Editing a nanobody against desulfoferrodoxin

The starting design is a 118-residue nanobody that lies against strands and loops of desulfoferrodoxin from Eubacteriales, using its framework as well as its CDR loops. All structures and binding effects described here are computed, and none has been measured. Residues are numbered sequentially along each chain, not by an antibody scheme.

Target: MKQTLTFFRCAHCGAILSELRRGARPLCCGEPMCALTPNAAVASLDRHLPYVEIGGDQLTCRVGIEPHEMTEAHFIEWICLETVKGYQWKRMQLGEDAVPQAEFKIADDLPVACYAYCNLHGLWRTSI

Starting design: EVQLVESGGGLVQPGGSLRLSCAASDYTYSFDFMGWYRQAPGKGREFVAAISDGGNPIYADSVKGRFTISRDNSKNTVYLQMNSLRAEDTAVYYCAAANREKDGHVYWGQGTQVTVSS

A model of the two together, with the target as the first chain:
């Protein structure tokens, strides 16, 4: 069965989930959660699309060719790398992460996609 | 079992070119990702390039602009055109392939030697 990351968000409390094994649609706050559609918001592609750089055994994902801002009102919450063998998540921290980027080890693996979540503009994805 | 067979390695002078090929032996097994890793003597394996079945390539920074990955889905074959070769490109080059619909395993070839030397 194909391992494809799907992110769900609760419209009531804002919880974000992803499945380790595909199952029935998750419920939160008494309601089915909504599957997030990547790249759906009308917002700057230059600041939201993830870009990757690979050197040695390290992949760096940067959010935007013009770095996305990192303020309380508007920031990147997390970055996720999806690979053939699995996925890795890194949480961004306001005040410590001046630019939204994350570094991941890729050891004998193949990159599939990078994701970023913007608090205002939702999910963004670059396929490899 | 699926076997990946690399070819096209050899000895070349700096600035030269080589074209690597890797073909799967089992035509009934298809791959949604194919790519190349390399291993220089005394170092770990490092990513070189990968390409999806939709034809979207990604490259390590050290090879961008010099190497071109491509694939022929009808032949389960991936290619690596290596131009402007440098001494630091000397390594054993390994073909890699995966099908996420079947499992999360990466299949590997036996490797082909590329040597860039004056």
């Amino acid at each position: 069965m194909k391992q494809t990351l799907t992110f769900f968000r609760c419209a009531h409390c804002g919880a974000i989930l992803s499945e380790l094994r595909r199952g029935a649609r998750p419920l939160c706050c008494g309601e089915p959660m909504c599957a997030l559609t990547p790249n759906a918001a009308v917002a700057s592609l230059d600041r939201h699309l993830p870009y990757v750089e690979i050197g040695g055994d390290q992949l760096t994902c940067r959010v935007g060719i013009e770095p996305h801002e990192m303020t309380e009102a508007h920031f990147i919450e997390w970055i996720c790398l999806e690979t053939v063998k699995g996925y890795q998540w890194k949480r961004m921290q306001l005040g410590e992460d001046a630019v939204p980027q994350a570094e991941f080890k890729i050891a004998d693996d193949l990159p599939v996609a990078c994701y970023a979540y913007c608090n205002l503009h939702g999910l963004w994805r670059t396929s490899i | 079992e699926v076997q990946l067979v690399e070819s096209g390695g050899g000895l070349v002078q700096p600035g030269g070119s080589l074209r690597l090929s890797c073909a799967a032996s089992d035509y009934t097994y298809s791959f949604d990702f194919m790519g190349w890793y390399r291993q220089a003597p005394g170092k770990g394996r490092e990513f070189v390039a990968a390409i999806s079945d939709g034809g979207n390539p990604i490259y390590a920074d050290s090879v961008k602009g010099r190497f071109t990955i491509s694939r022929d889905n009808s032949k389960n074959t991936v290619y690596l055109q290596m131009n402007s070769l440098r001494a630091e490109d000397t390594a054993v080059y390994y073909c890699a392939a995966a099908n996420r619909e079947k499992d999360g395993h990466v299949y590997w070839g036996q490797g082909t030697q590329v040597t860039v030397s004056s």

The nanobody's F47 and I58 cover a hydrophobic patch formed by the target's V52, I54, I106, P111 and I128, while its F33, A98, R100 and V106 gather around target V84. Salt bridges join nanobody R45 to target D108 and nanobody R100 to target E82. Below, edited positions belong to the nanobody and the residues they touch belong to the target.

The first mutant combines F33W, N56D and G104P. F33 packs against V84 and V112, whereas N56 only grazes I128, and G104 brushes V84 and K85. Predicted binding is far weaker, and no reliable pose emerges. Tryptophan may crowd the interface, or proline may distort CDR3.

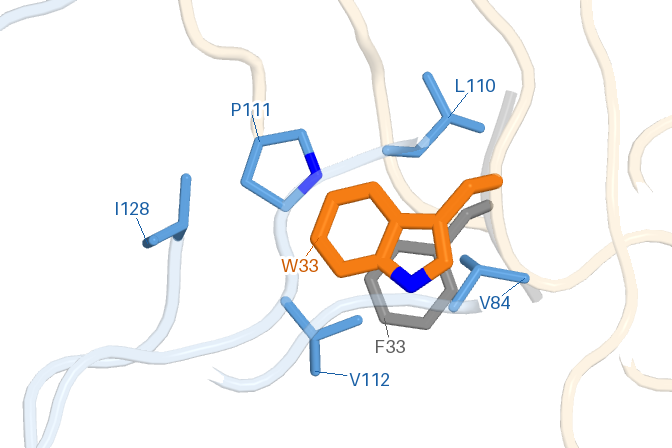
F33W near target V84, L110 and V112, with the old side chain gray, the new one orange and target residues blue. Only one of the repeated predictions is pictured each time, with dashes for its possible hydrogen bonds; the text counts only contacts that most of the models share.

A98S and G104A alter two small CDR3 residues, the first resting on V84 and the second at the edge of V84 and K85. Predicted affinity decreases sharply, leaving no dependable pose. A hydroxyl beside nonpolar V84 could be costly, as could the loss of glycine's flexibility.

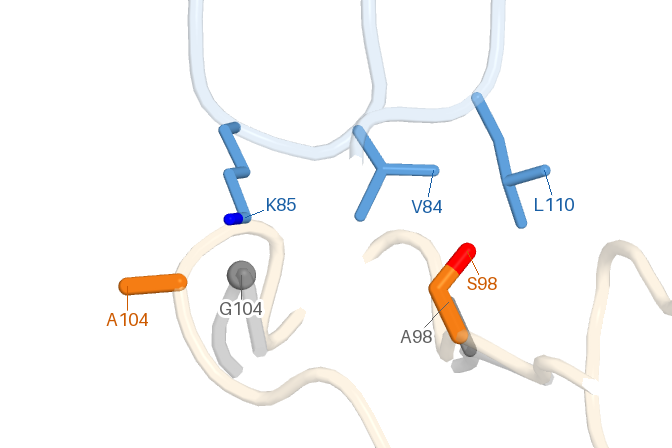
A98S and G104A, overlaid on the earlier pose, with target V84, K85 and L110.

Next come A50W, A96V and R100K. Both alanines lightly touch L110, while R100 pairs with E82, hydrogen-bonds to the Q3 backbone and packs against V84 and V112. The combination is predicted to impair binding. W50 reaches L110, P111 and I128, and V96 meets L110, but K100 keeps neither the salt bridge nor the hydrogen bond. The added packing may not repay the loss of arginine's polar contacts.

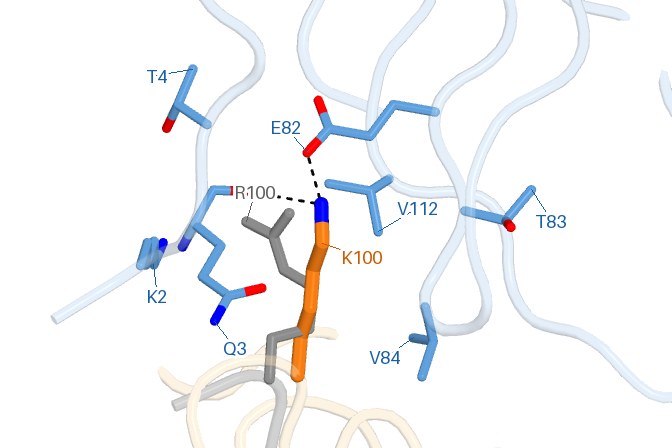
R100K with target Q3, E82, V84 and V112.

R100V and E101W replace that same arginine and its neighbor, which rests against K2. Predicted binding is much weaker, with no credible placement on the target. Valine cannot pair with E82, a plausible cause, although the tryptophan may also contribute.

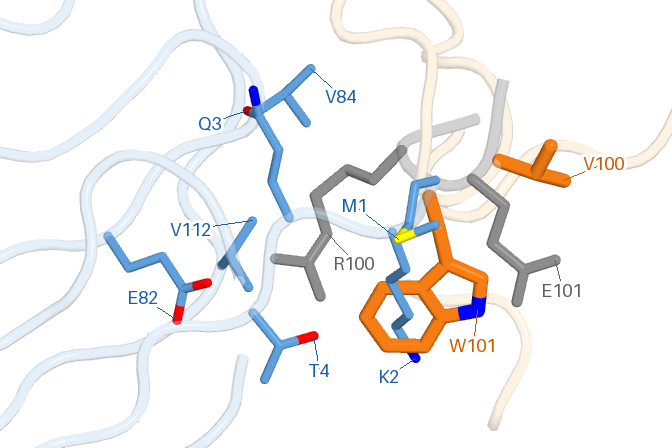
R100V and E101W, overlaid on the earlier pose, with target K2, Q3, E82 and V84.

F33V, N56S and G104R revisit the phenylalanine on V84 and V112 and the marginal contacts near I128, V84 and K85. Predicted affinity is essentially unchanged, so the starting design remains the best so far. V33 packs against V84 and L110, S56 still just brushes I128, and R104 hydrogen-bonds to the backbone of T83 and V84. The ring at 33 appears dispensable, unless the new hydrogen bonds mask its loss.

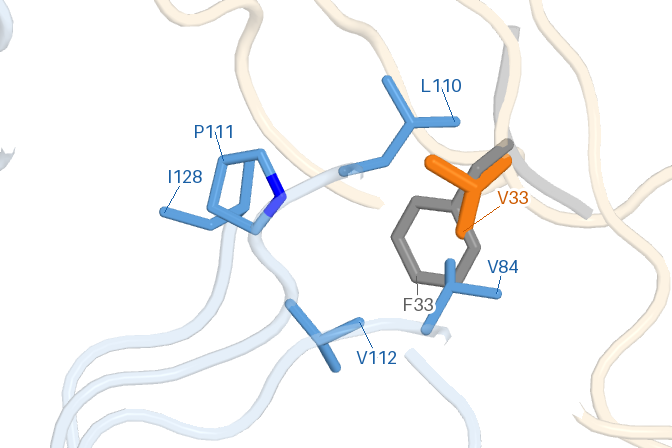
F33V with target V84, L110 and V112.

Another mutant carries I58V, A98G and G104D. I58 lies across V52, I54 and I128, and the other two residues sit by V84. These edits are predicted to impair binding severely, and no convincing pose is found. Valine may underfill the hydrophobic patch, while aspartate adds negative charge near an already acidic surface.

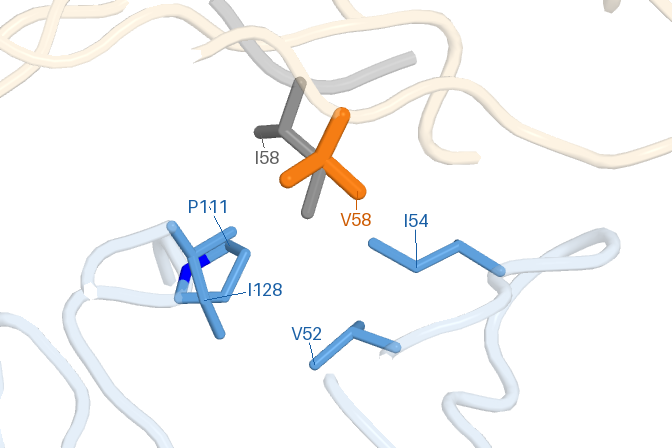
I58V with target V52, I54, P111 and I128.

I58W and V106F put aromatic rings in place of the isoleucine on that patch and the valine against V84 and K85. Predicted affinity falls steeply, and the complex has no well-defined arrangement. Either ring may be too large for a site already occupied by an aliphatic side chain.

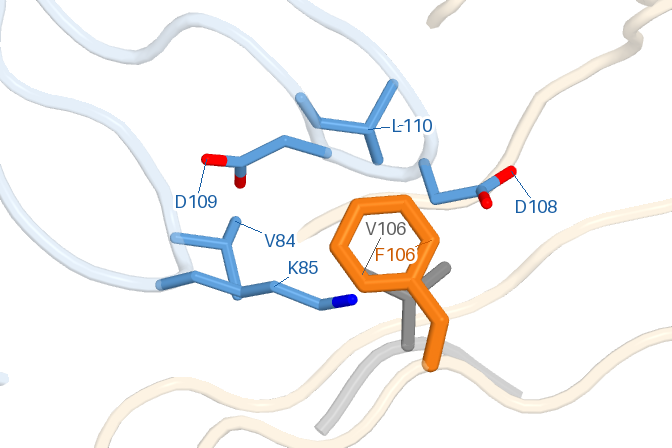
V106F with target V84, K85, D108 and L110.

F33W, R100L and H105I change the ring on V84 and V112, the partner of E82, and a histidine that skims V84. Predicted binding is far weaker, without a trustworthy pose. Leucine forfeits the salt bridge, and tryptophan at 33 is again suspect, but their effects cannot be separated.

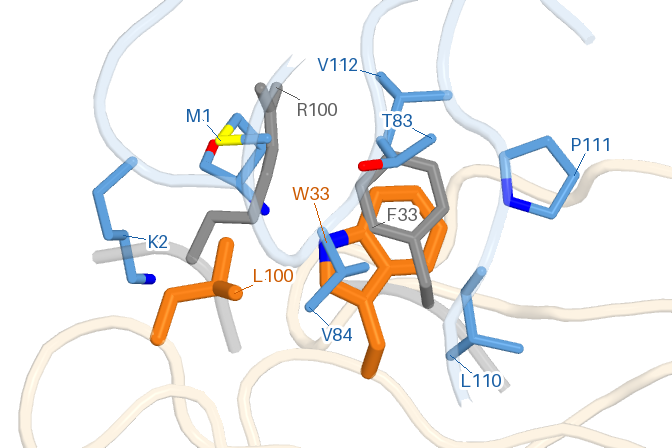
R100L and F33W with target K2, V84, L110 and V112.

In F33I, I58M and A98W, the residues replaced all make nonpolar contacts: F33 with V84 and V112, I58 with V52, I54 and I128, and A98 with V84. A large decrease in affinity is predicted, and the pose becomes uncertain. The jump from alanine to tryptophan seems the likeliest source of crowding.

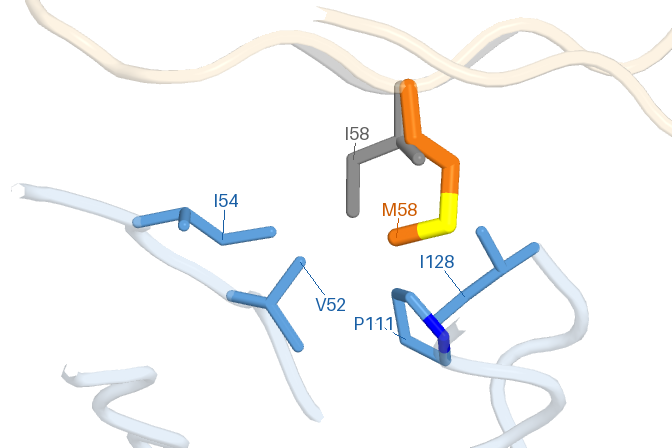
I58M, overlaid on the earlier pose, with target V52, I54, P111 and I128.

I51L, G55K and I58L all fall in CDR2, where I51 and G55 make no lasting contact and I58 covers V52, I54 and I128. Predicted affinity increases, and this mutant becomes the best design so far, with all three edits carried forward. L58 keeps the old contacts and adds P111, K55 packs against S127 and I128, and L51 has no steady partner. Leucine's different branching may fit the patch better, though the lysine could equally account for the gain.

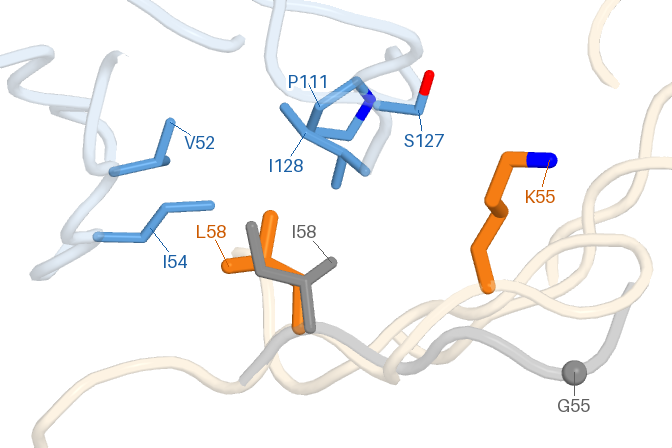
I58L and G55K with target V52, I54, P111, S127 and I128.

On this new background, A50I, L58Y and R100N replace the alanine bordering L110, the leucine on the hydrophobic patch and the arginine paired with E82. Predicted binding is much weaker. I50 packs against L110, but Y58 loses P111, and N100 hydrogen-bonds to K2 while giving up E82 and V84. The nanobody's Y37 also loses its packing on D108 and D109. Asparagine, short and neutral, probably cannot do arginine's work.

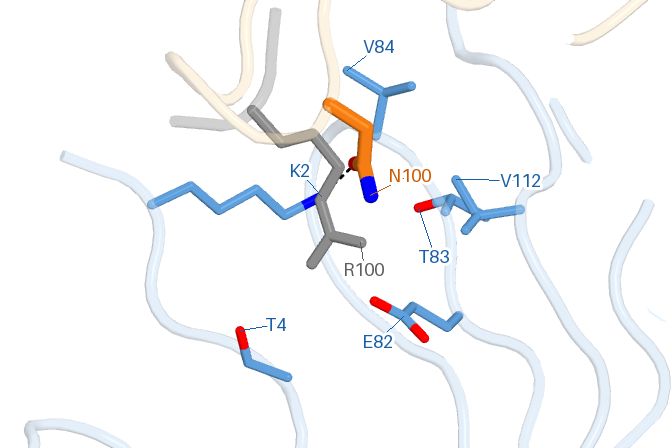
R100N with target K2, T4, E82, V84 and V112.

D32N and F33A change an aspartate with no steady contact and the ring against V84 and V112. The pair is predicted to improve binding, and both edits join the best design so far. N32 has no steady contact either, and A33 only brushes V84 and L110. Elsewhere, nanobody A50 meets P111, and nanobody S52 and G54 form backbone hydrogen bonds with I128. Removing the ring may let CDR2 settle closer, and removing a negative charge may also help.

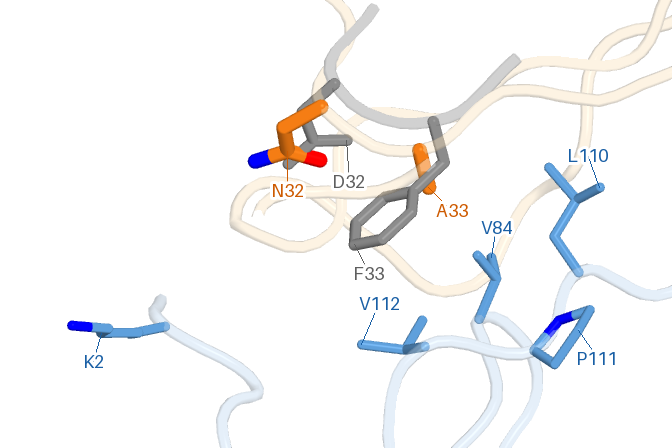
F33A and D32N with target K2, V84, L110 and V112.

G35R, D53E and L58T follow. G35 is barely in reach of L110, as D53 is of I128, while L58 spans V52, E53, I54, P111 and I128. Predicted affinity decreases greatly, and no reliable pose remains. Arginine may find no room beside L110, and threonine offers the patch less nonpolar surface.

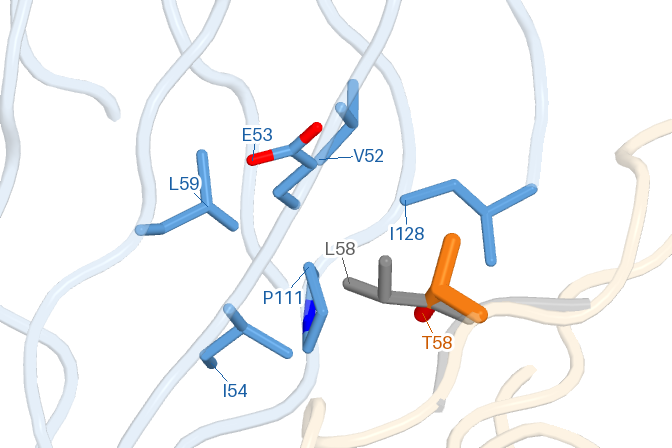
L58T, overlaid on the earlier pose, with target V52, I54, P111 and I128.

F31I, L51I and A98G replace a phenylalanine without steady contact, a leucine grazing I128, and the alanine on V84. Predicted binding is stronger, making this the best design so far, with all three edits kept. The new residues touch only lightly: I31 at M1, the restored I51 at I128, and G98 at V84 and L110. Nanobody A33 gains packing on L110 and S52 on V112 and I128, although L58 loses I128 and F47 loses P111. These contacts do not clearly explain the gain. A98G also appeared with I58V and G104D, so its partners or the background probably caused that earlier loss.

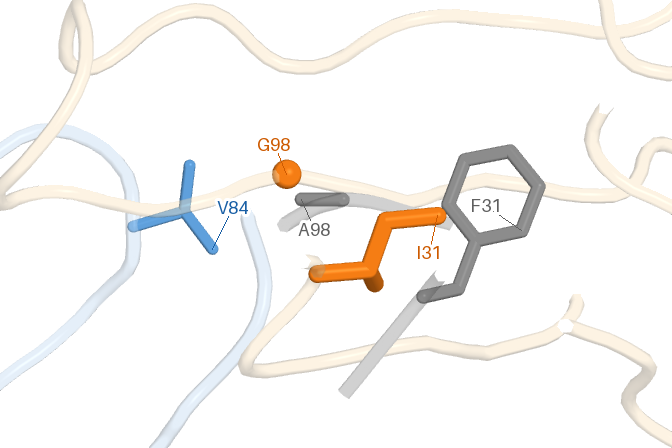
A98G and F31I with target V84.

A33W, A50V and S52W enlarge three small residues that rest, respectively, on L110, on P111, and on V112 and I128. This is predicted to impair binding heavily, and no credible pose is obtained. The added bulk probably holds apart surfaces that had fitted closely.

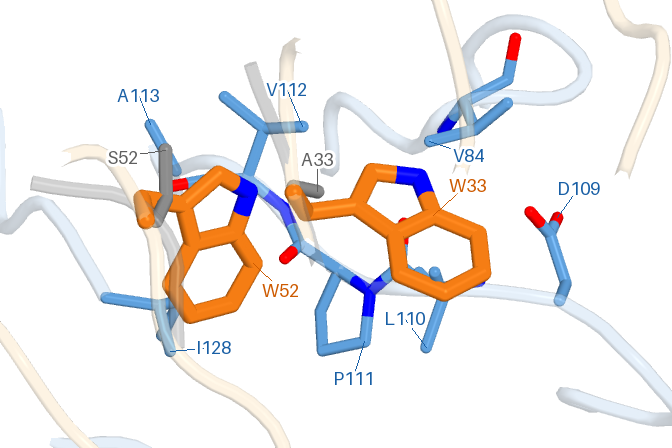
S52W and A33W, overlaid on the earlier pose, with target L110, P111, V112 and I128.

D53M, G98I and N99I replace an aspartate that hydrogen-bonds to S127, a glycine near V84 and L110, and an asparagine skimming V84. Predicted affinity drops markedly, with no dependable pose. Methionine gives up the hydrogen bond, and the branched isoleucines may crowd V84.

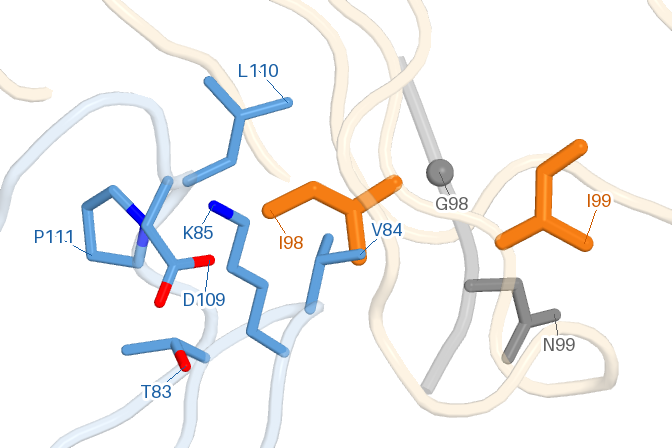
G98I and N99I, overlaid on the earlier pose, with target V84, K85 and L110.

The best design overall is therefore the one produced by F31I, L51I and A98G. It differs from the start by F31I, D32N, F33A, G55K, I58L and A98G. Its modelled interface is confident, and its predicted binding is far stronger than the starting design's.

Final design: EVQLVESGGGLVQPGGSLRLSCAASDYTYSINAMGWYRQAPGKGREFVAAISDGKNPLYADSVKGRFTISRDNSKNTVYLQMNSLRAEDTAVYYCAAGNREKDGHVYWGQGTQVTVSS

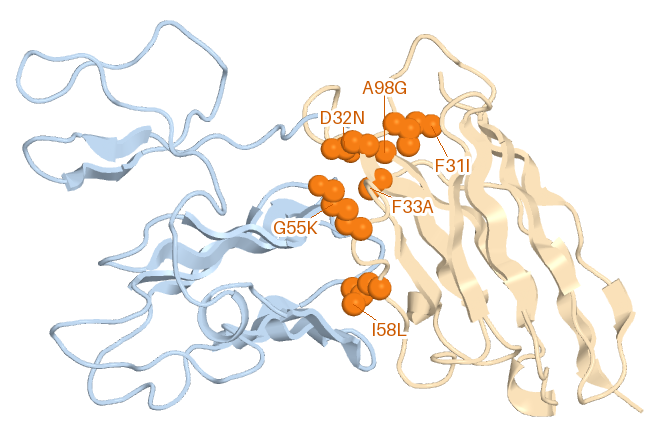
The final complex, with the target pale blue, the nanobody pale orange and side chains that differ from the start as orange spheres.

Since edits always came in groups, preferences at single positions remain inferences. The predictions favor arginine at nanobody position 100, where it pairs with target E82 and packs against V84; every mutant replacing it has weaker predicted binding. They favor leucine at 58, alongside F47, over the target's hydrophobic patch around V52, I54 and P111. Small residues at 33, 50, 52 and 98 suit the surface formed by target V84, L110, P111 and V112, apparently letting the nanobody's D53, G54 and N56 hydrogen-bond with target S127 and I128. The unedited framework residues Y37, R45 and W108 hold target D108, and in the final model nanobody E101 pairs with target R22. What the predictions disfavor is tryptophan at these closely fitted positions, a shorter or aromatic residue at 58, and trading polar anchors for hydrophobic bulk.